# Designing a minibinder against an IPExxxVDY family protein

The starting design is a 63-residue helical minibinder that lies across a helix and a nearby loop of its target, an IPExxxVDY family protein from a Crocinitomicaceae bacterium. All structures and binding outcomes described here are computed predictions, and none comes from a laboratory measurement.

Target sequence: MKYHLEEEYEYDFELFGISTHEKDYRLCWAINNSLKISLERTSEDVELIFPHQKEKYGKFPVFKFEQNEGLDVYYLVGNKWENSQLIEEQKHVDFFLMIQSNHETKNKIILSKLKEIPFVLSAYEINVKELKSKENLIF

Starting binder sequence: MTLEEFIEIVERATRGAKSDEEKRELVRDIVLDEKKINPDLDAAEVFEEFDISVEEAEALLNQ

This is the structural model for those sequences.
């Protein structure tokens, strides 16, 4: 049983995929300037073991920012580490931007601002609930 | 990008480090990566800002 009725709140965030050749720290800086937020590297990367691939390992950076007493939370998460991907069905994505908020997120405005960053090759909105690997975004 | 802006970038990218040693490791990785892209970066000044010794900075930059 892979689909949980009670888990609608776990996946109640907006998700954007970002493709870029730049390093995580430069993208983080550009997003901070563009969205007027203050993402910072967290103490824990997302670490995964892929049991059916000879225990293949992945370690993905996470940057986080909270505002409005924790009601608005932003994450920038790497999708690629060596030959591993956090979300394998999104292999063209280099980073995810995740936005959890009790308020309307204005997704079209967010997307427009991401696309204005000069070194962002592409950005698009992703329907989290359709991802097979969506559990990897719960950390 | 100014040097001061880059120092802030490094601070934010290393904020989560669990120890001074982990922070220095992250700083070393970021500065060396940036130097490949931006050869004009005053990497020695950045290393000094993050308490990496002059001797280590010279070794890393002269590899």
């Amino acid at each position: 049983m892979k689909y949980h009725l009670e888990e609608e709140y776990e996946y109640d965030f907006e998700l954007f995929g970002i493709s870029t050749h730049e390093k995580d720290y430069r993208l983080c800086w550009a997003i901070n300037n563009s969205l007027k937020i203050s993402l910072e590297r967290t103490s824990e990367d997302v670490e995964l073991i892929f049991p059916h691939q000879k225990e293949k390992y992945g370690k993905f950076p996470v940057f986080k920012f909270e505002q409005n007493e924790g009601l608005d939370v932003y994450y920038l998460v790497g999708n690629k580490w060596e030959n591993s991907q956090l979300i394998e069905e999104q292999k063209h994505v280099d980073f995810f931007l995740m936005i959890q908020s009790n308020h309307e997120t204005k997704n079209k405005i967010i997307l427009s601002k991401l696309k204005e960053i000069p070194f962002v090759l592409s950005a698009y909105e992703i329907n989290v609930k359709e991802l097979k690997s969506k559990e990897n975004l719960i950390f | 990008m100014t040097l001061e802006e880059f120092i802030e970038i490094v601070e934010r990218a290393t904020r989560g480090a669990k120890s001074d040693e982990e922070k220095r490791e992250l700083v070393r990785d970021i500065v060396l990566d940036e130097k490949k892209i931006n050869p004009d970066l005053d990497a020695a000044e950045v290393f000094e800002e993050f308490d990496i010794s002059v001797e280590e900075a010279e070794a890393l930059l002269n590899q």

On the target's helix, Y25 touches binder residues I9, I30 and E34, while W29 touches M1 and I9. The binder's D33 and E34 form salt bridges with target K23 and R26, respectively. Along the target's loop, binder R12 and R15 pair with E40, binder K18 pairs with E44, and the backbones of R12 and G16 hydrogen-bond to the backbone of target R41.

Each trial makes one substitution in the parent sequence, meaning the best design so far, and is judged against it.

## The binder's loop and second helix

In trial 1, G16I is predicted to be very harmful. The original glycine makes a backbone hydrogen bond with target R41, but with isoleucine the binder has no reliable placement. A side chain that branches close to the backbone may suit this loop poorly.

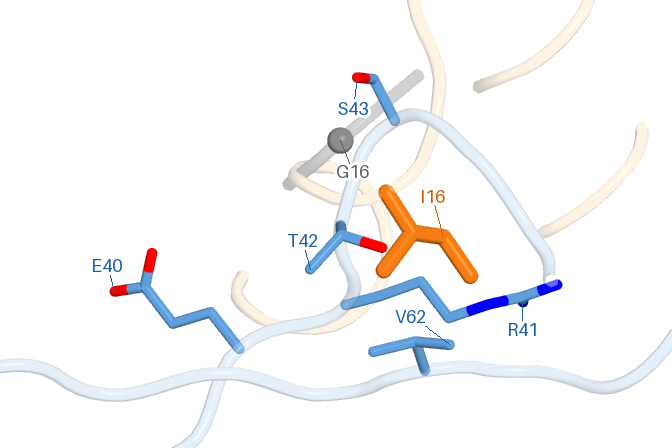
G16I, with the variant overlaid on the earlier pose near target E40, R41, T42 and S43; close-ups show the old side chain in gray, the new in orange and target residues in blue. Dashes in these pictures mark polar contacts in a single prediction; the text follows the consensus of the predictions, so the two can differ.

Trial 2, E34F, is also predicted to be very harmful. Glutamate 34 rests against target Y25, hydrogen-bonds to it, including to its backbone, and forms a salt bridge with target R26. A phenyl ring can supply neither those bonds nor the charge, which probably explains why no dependable pose emerges.

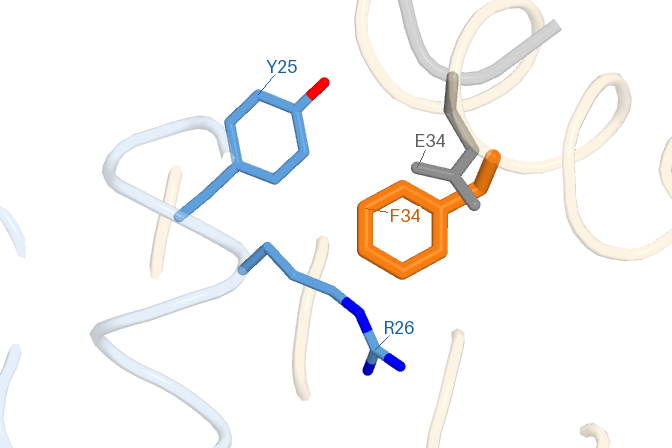
E34F beside target Y25 and R26.

D33Q, in trial 3, is predicted to be harmful. Aspartate forms a salt bridge with target K23, whereas neutral glutamine leans against target Y25. The new contact apparently does not repay the lost charge pair.

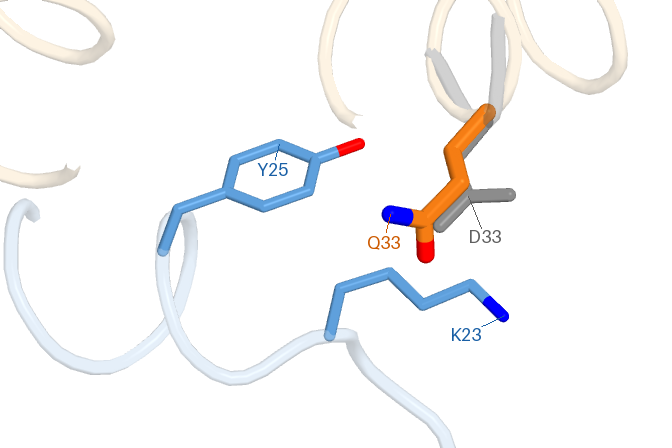
D33Q with target K23 and Y25.

Trial 4 makes K18R, which is predicted to be harmless. Lysine touches target S43 and pairs with E44, while arginine only grazes S43. The positive charge remains, but the contacts do not explain why losing the salt bridge costs nothing. The parent sequence keeps lysine.

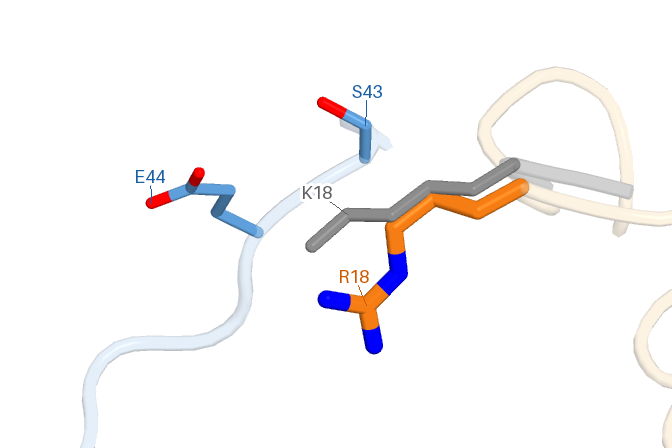
K18R near target S43 and E44.

In trial 5, L26R is predicted to be very helpful. Leucine hardly reaches target R41, but the longer arginine lies against it and hydrogen-bonds to the backbone of target T42. Binder M1 also gains contact with the target's own R26, while binder R15 loses its close packing with E40 and G16 its backbone bond to R41.

The new hydrogen bond and packing seem to outweigh both these losses and the nearness of two positive charges. Arginines can lie together in this way because their flat ends are able to stack. L26R enters the parent sequence.

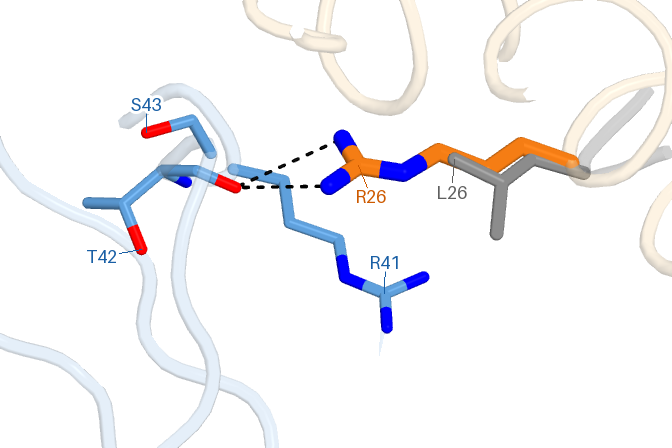
L26R alongside target R41, T42 and S43.

## The contacts around target Y25 and E40

Trial 6, E34D, is predicted to be very harmful. Aspartate keeps the salt bridge with target R26, along with packing and a hydrogen bond to Y25. Being one carbon shorter, however, it misses the Y25 backbone, and its charge sits near the acidic target E22. Contacts also change elsewhere, with binder R26 no longer resting against target R41. Reach evidently matters here as well as charge.

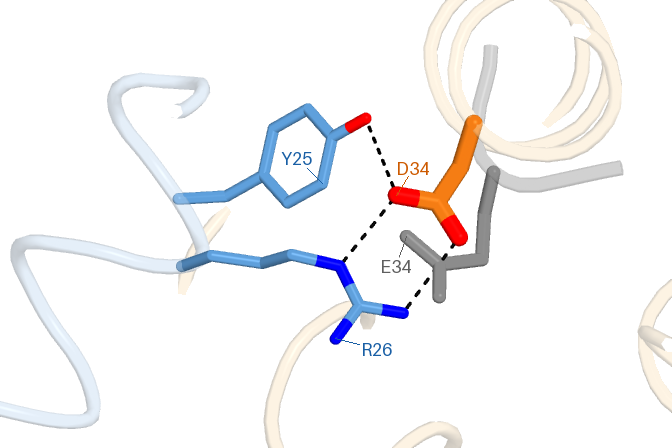
E34D with target Y25 and R26.

R12L is predicted to be harmless in trial 7. Arginine touches target S38 and forms a salt bridge with E40. Leucine gives up both, but still touches E40 and keeps the backbone hydrogen bond to target R41. Elsewhere, binder E5 gains contact with W29, and E34 loses its packing against Y25. This salt bridge appears dispensable, though without a gain the parent sequence retains arginine.

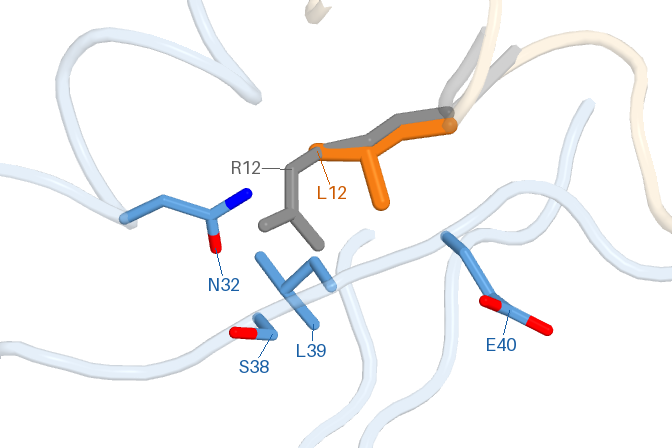
R12L among target N32, S38, L39 and E40.

In trial 8, R15K is predicted to be very harmful. Both residues form a salt bridge with target E40, and lysine even adds packing against it. The contacts do not account for the decline, so matching a charge is no guarantee of matching a residue's role.

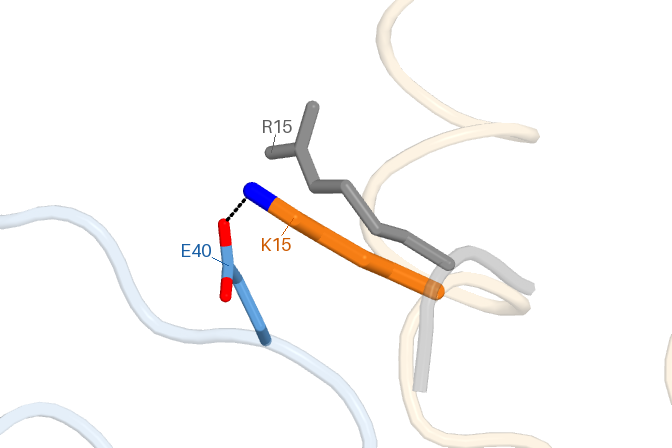
R15K next to target E40.

Trial 9 introduces E34L, predicted to be very harmful. Leucine is close to glutamate in size but cannot make its polar bonds to target Y25 and R26, and the binder finds no trustworthy pose. Filling the space seems insufficient.

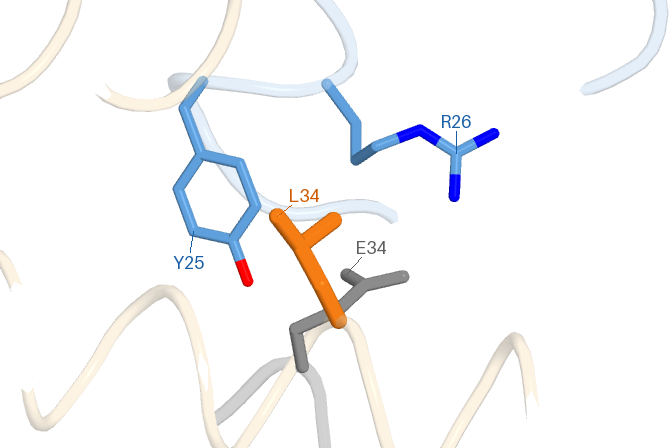
E34L near target Y25 and R26.

I37W, in trial 10, is predicted to be very harmful. Isoleucine only brushes target E22 and R26, and tryptophan makes no lasting contact with the target. Binder D33 gains a hydrogen bond to Y25, but E34 loses its packing against that residue and its bond to the Y25 backbone. The bulky ring may therefore act indirectly, by disturbing a neighbor one helical turn away.

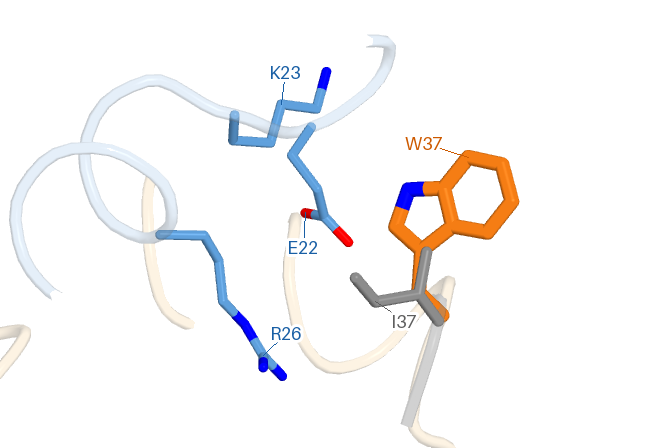
I37W with target E22, K23 and R26.

Trial 11, I30L, is predicted to be very harmful. Both isomers touch target Y25, but with leucine the binder shifts. Binder M1 parts from W29, K18 loses its salt bridge with E44, and E34 no longer rests against Y25. The branching of isoleucine probably helps set the position of the whole binder.

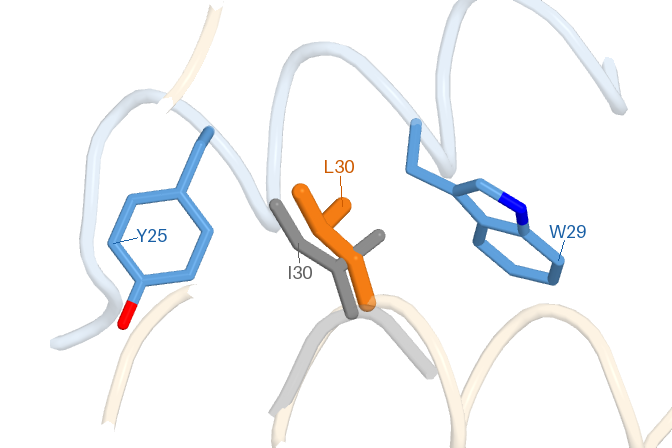
I30L, with the old binder superimposed on the new pose, beside target Y25 and W29.

## The target's loop and aromatic helix face

In trial 12, the binder substitution R26H is predicted to be very harmful. Arginine lies along target R41 and bonds to the T42 backbone, whereas histidine holds no stable contact. The G16 backbone bond to R41 returns without rescuing the design. Like the original leucine, histidine is probably too short to engage this part of the loop.

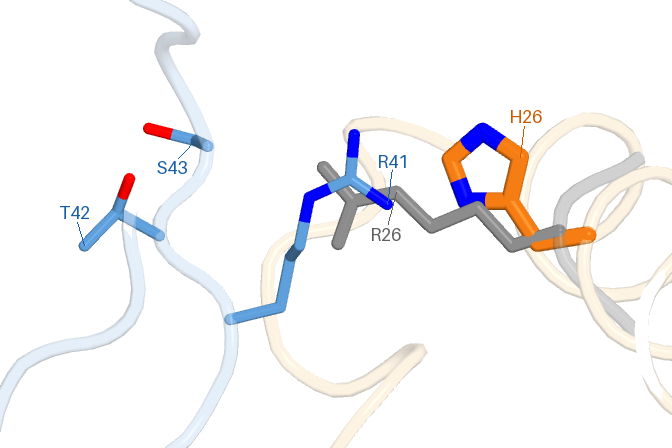
Binder R26H near target R41, T42 and S43.

Trial 13 makes R12M, predicted to be harmless. Methionine trades arginine's contacts with target S38 and E40 for packing against Y25 and C28, while binder E5 gains contact with W29 and R15 with E40. Arginine, leucine and methionine all preserve the backbone bond to target R41, which suggests that the main chain matters more than the charge here. The parent sequence is unchanged.

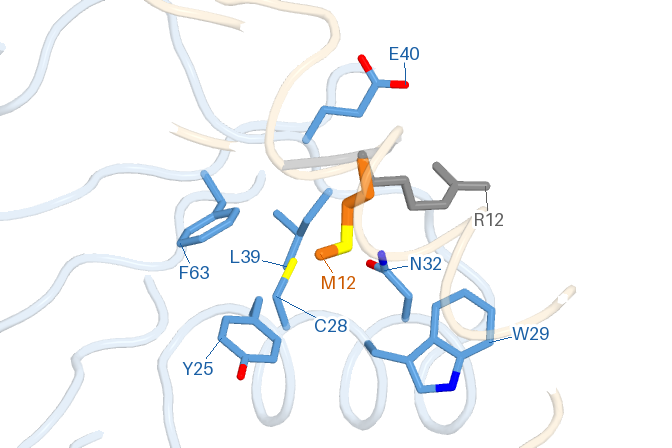
R12M amid target Y25, C28, W29, N32, L39 and E40.

K18Q is predicted to be very harmful in trial 14. Lysine's salt bridge with target E44 gives way to faint contact with S43 and E44. Arginine was tolerated in the starting design without that bridge, so a positive charge near E44 may matter more than a particular pairing.

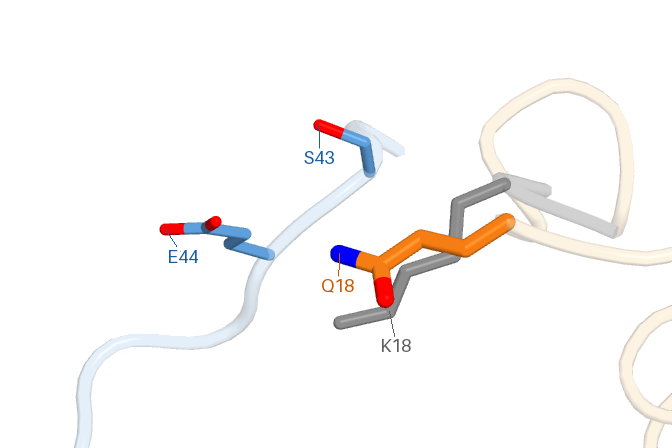
K18Q beside target S43 and E44.

In trial 15, E34M is predicted to be very harmful. The binder adopts a different pose, in which methionine touches target W29 and makes none of glutamate's bonds to Y25 and R26. Together with the other replacements, this suggests that position 34 needs both an acidic group and enough length to place it.

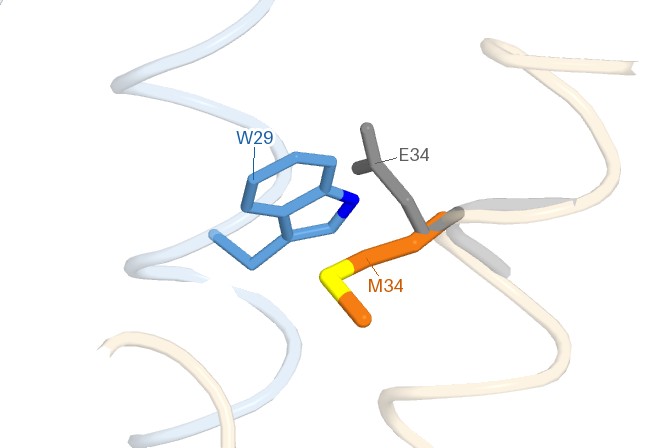
E34M, with the old binder overlaid on the new pose, near target W29.

Trial 16, I9F, is predicted to be very harmful. Isoleucine nestles against target Y25 and W29, but the phenylalanine variant cannot be placed with confidence. Although aromatic rings often pair well, this space may be too tight for another.

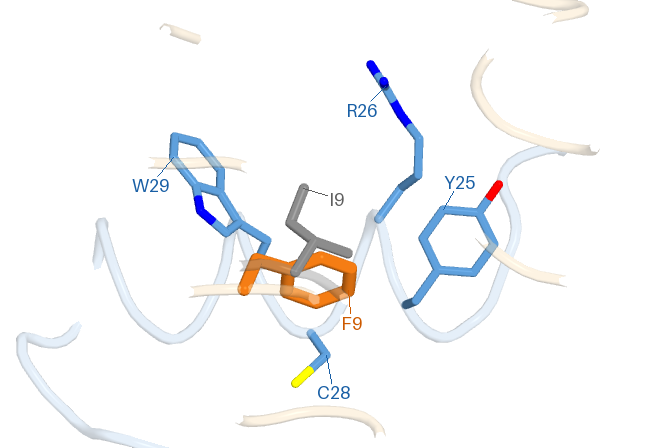
I9F with target Y25, R26, C28 and W29.

## The charged edges of the site

G16H, in trial 17, is predicted to be helpful. In the current parent sequence, glycine only skims target R41, T42 and S43. Histidine rests against target E40 and hydrogen-bonds to it, and binder R15 regains its packing there.

Unlike isoleucine, histidine is polar and unbranched at its first side-chain carbon, which may suit a loop facing an acidic residue. The comparison is imperfect, because isoleucine was tried before L26R, when glycine still made its backbone bond. G16H joins the parent sequence.

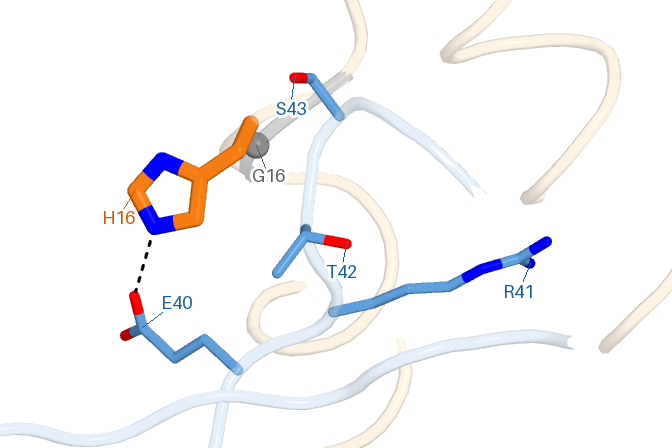
G16H alongside target E40, R41, T42 and S43.

Trial 18, D33E, is predicted to be harmless. Glutamate preserves both the packing and the salt bridge with target K23. Set beside D33Q, this suggests that charge counts for more than length here, perhaps because a flexible lysine can meet either acid. The parent sequence keeps aspartate.

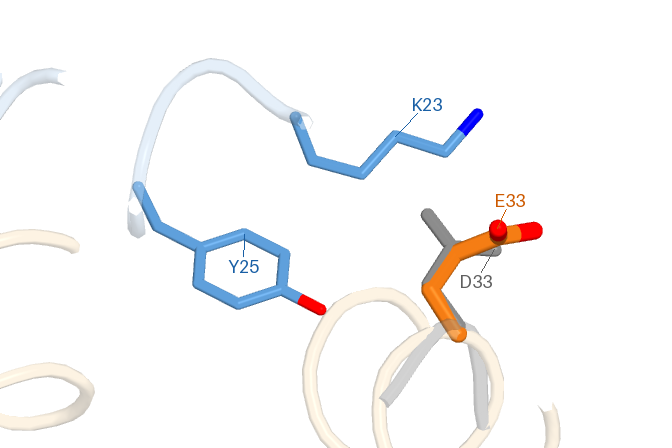
D33E with target K23 and Y25.

## What this target wants from a binder

The best design carries L26R and G16H. It is predicted to bind far better than the starting design, with a confidently modelled interface.

Final binder sequence: MTLEEFIEIVERATRHAKSDEEKRERVRDIVLDEKKINPDLDAAEVFEEFDISVEEAEALLNQ

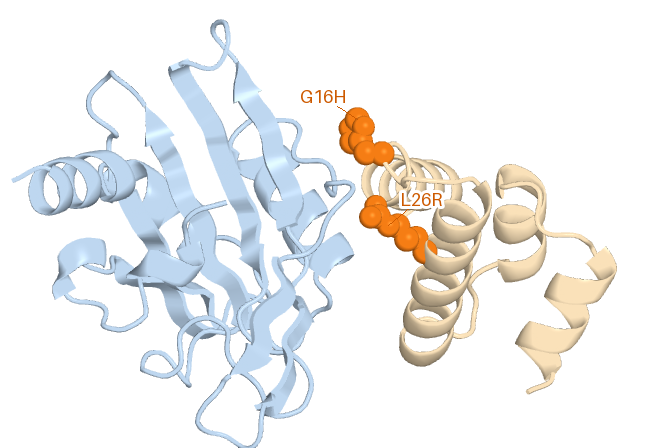
The whole final complex, with the target in pale blue, the binder in pale orange and the side chains that differ from the start as orange spheres.

At the target's helix, the predictions favor isoleucine at binder positions 9 and 30, against the aromatic surface of Y25 and W29. They strongly favor glutamate at 34, where it reaches both the backbone of target Y25 and the charge of target R26. Either acid serves at 33, opposite target K23.

Along the target's loop, they favor arginine at binder position 26, which in the final design lies against R41 and bonds to the backbones of T42 and S43. Arginine at 15 and histidine at 16 suit target E40, and a positive residue at 18 suits the region around E44. Position 12 accepts arginine, leucine or methionine, each keeping its backbone bond to target R41.

The predictions disfavor large rings at binder positions 9 and 37, isoleucine at 16, shorter side chains at 26, and loss of charge at 18, 33 or 34. They also argue against assuming that similar residues are interchangeable, since R15K, I30L and E34D each carry a large predicted cost.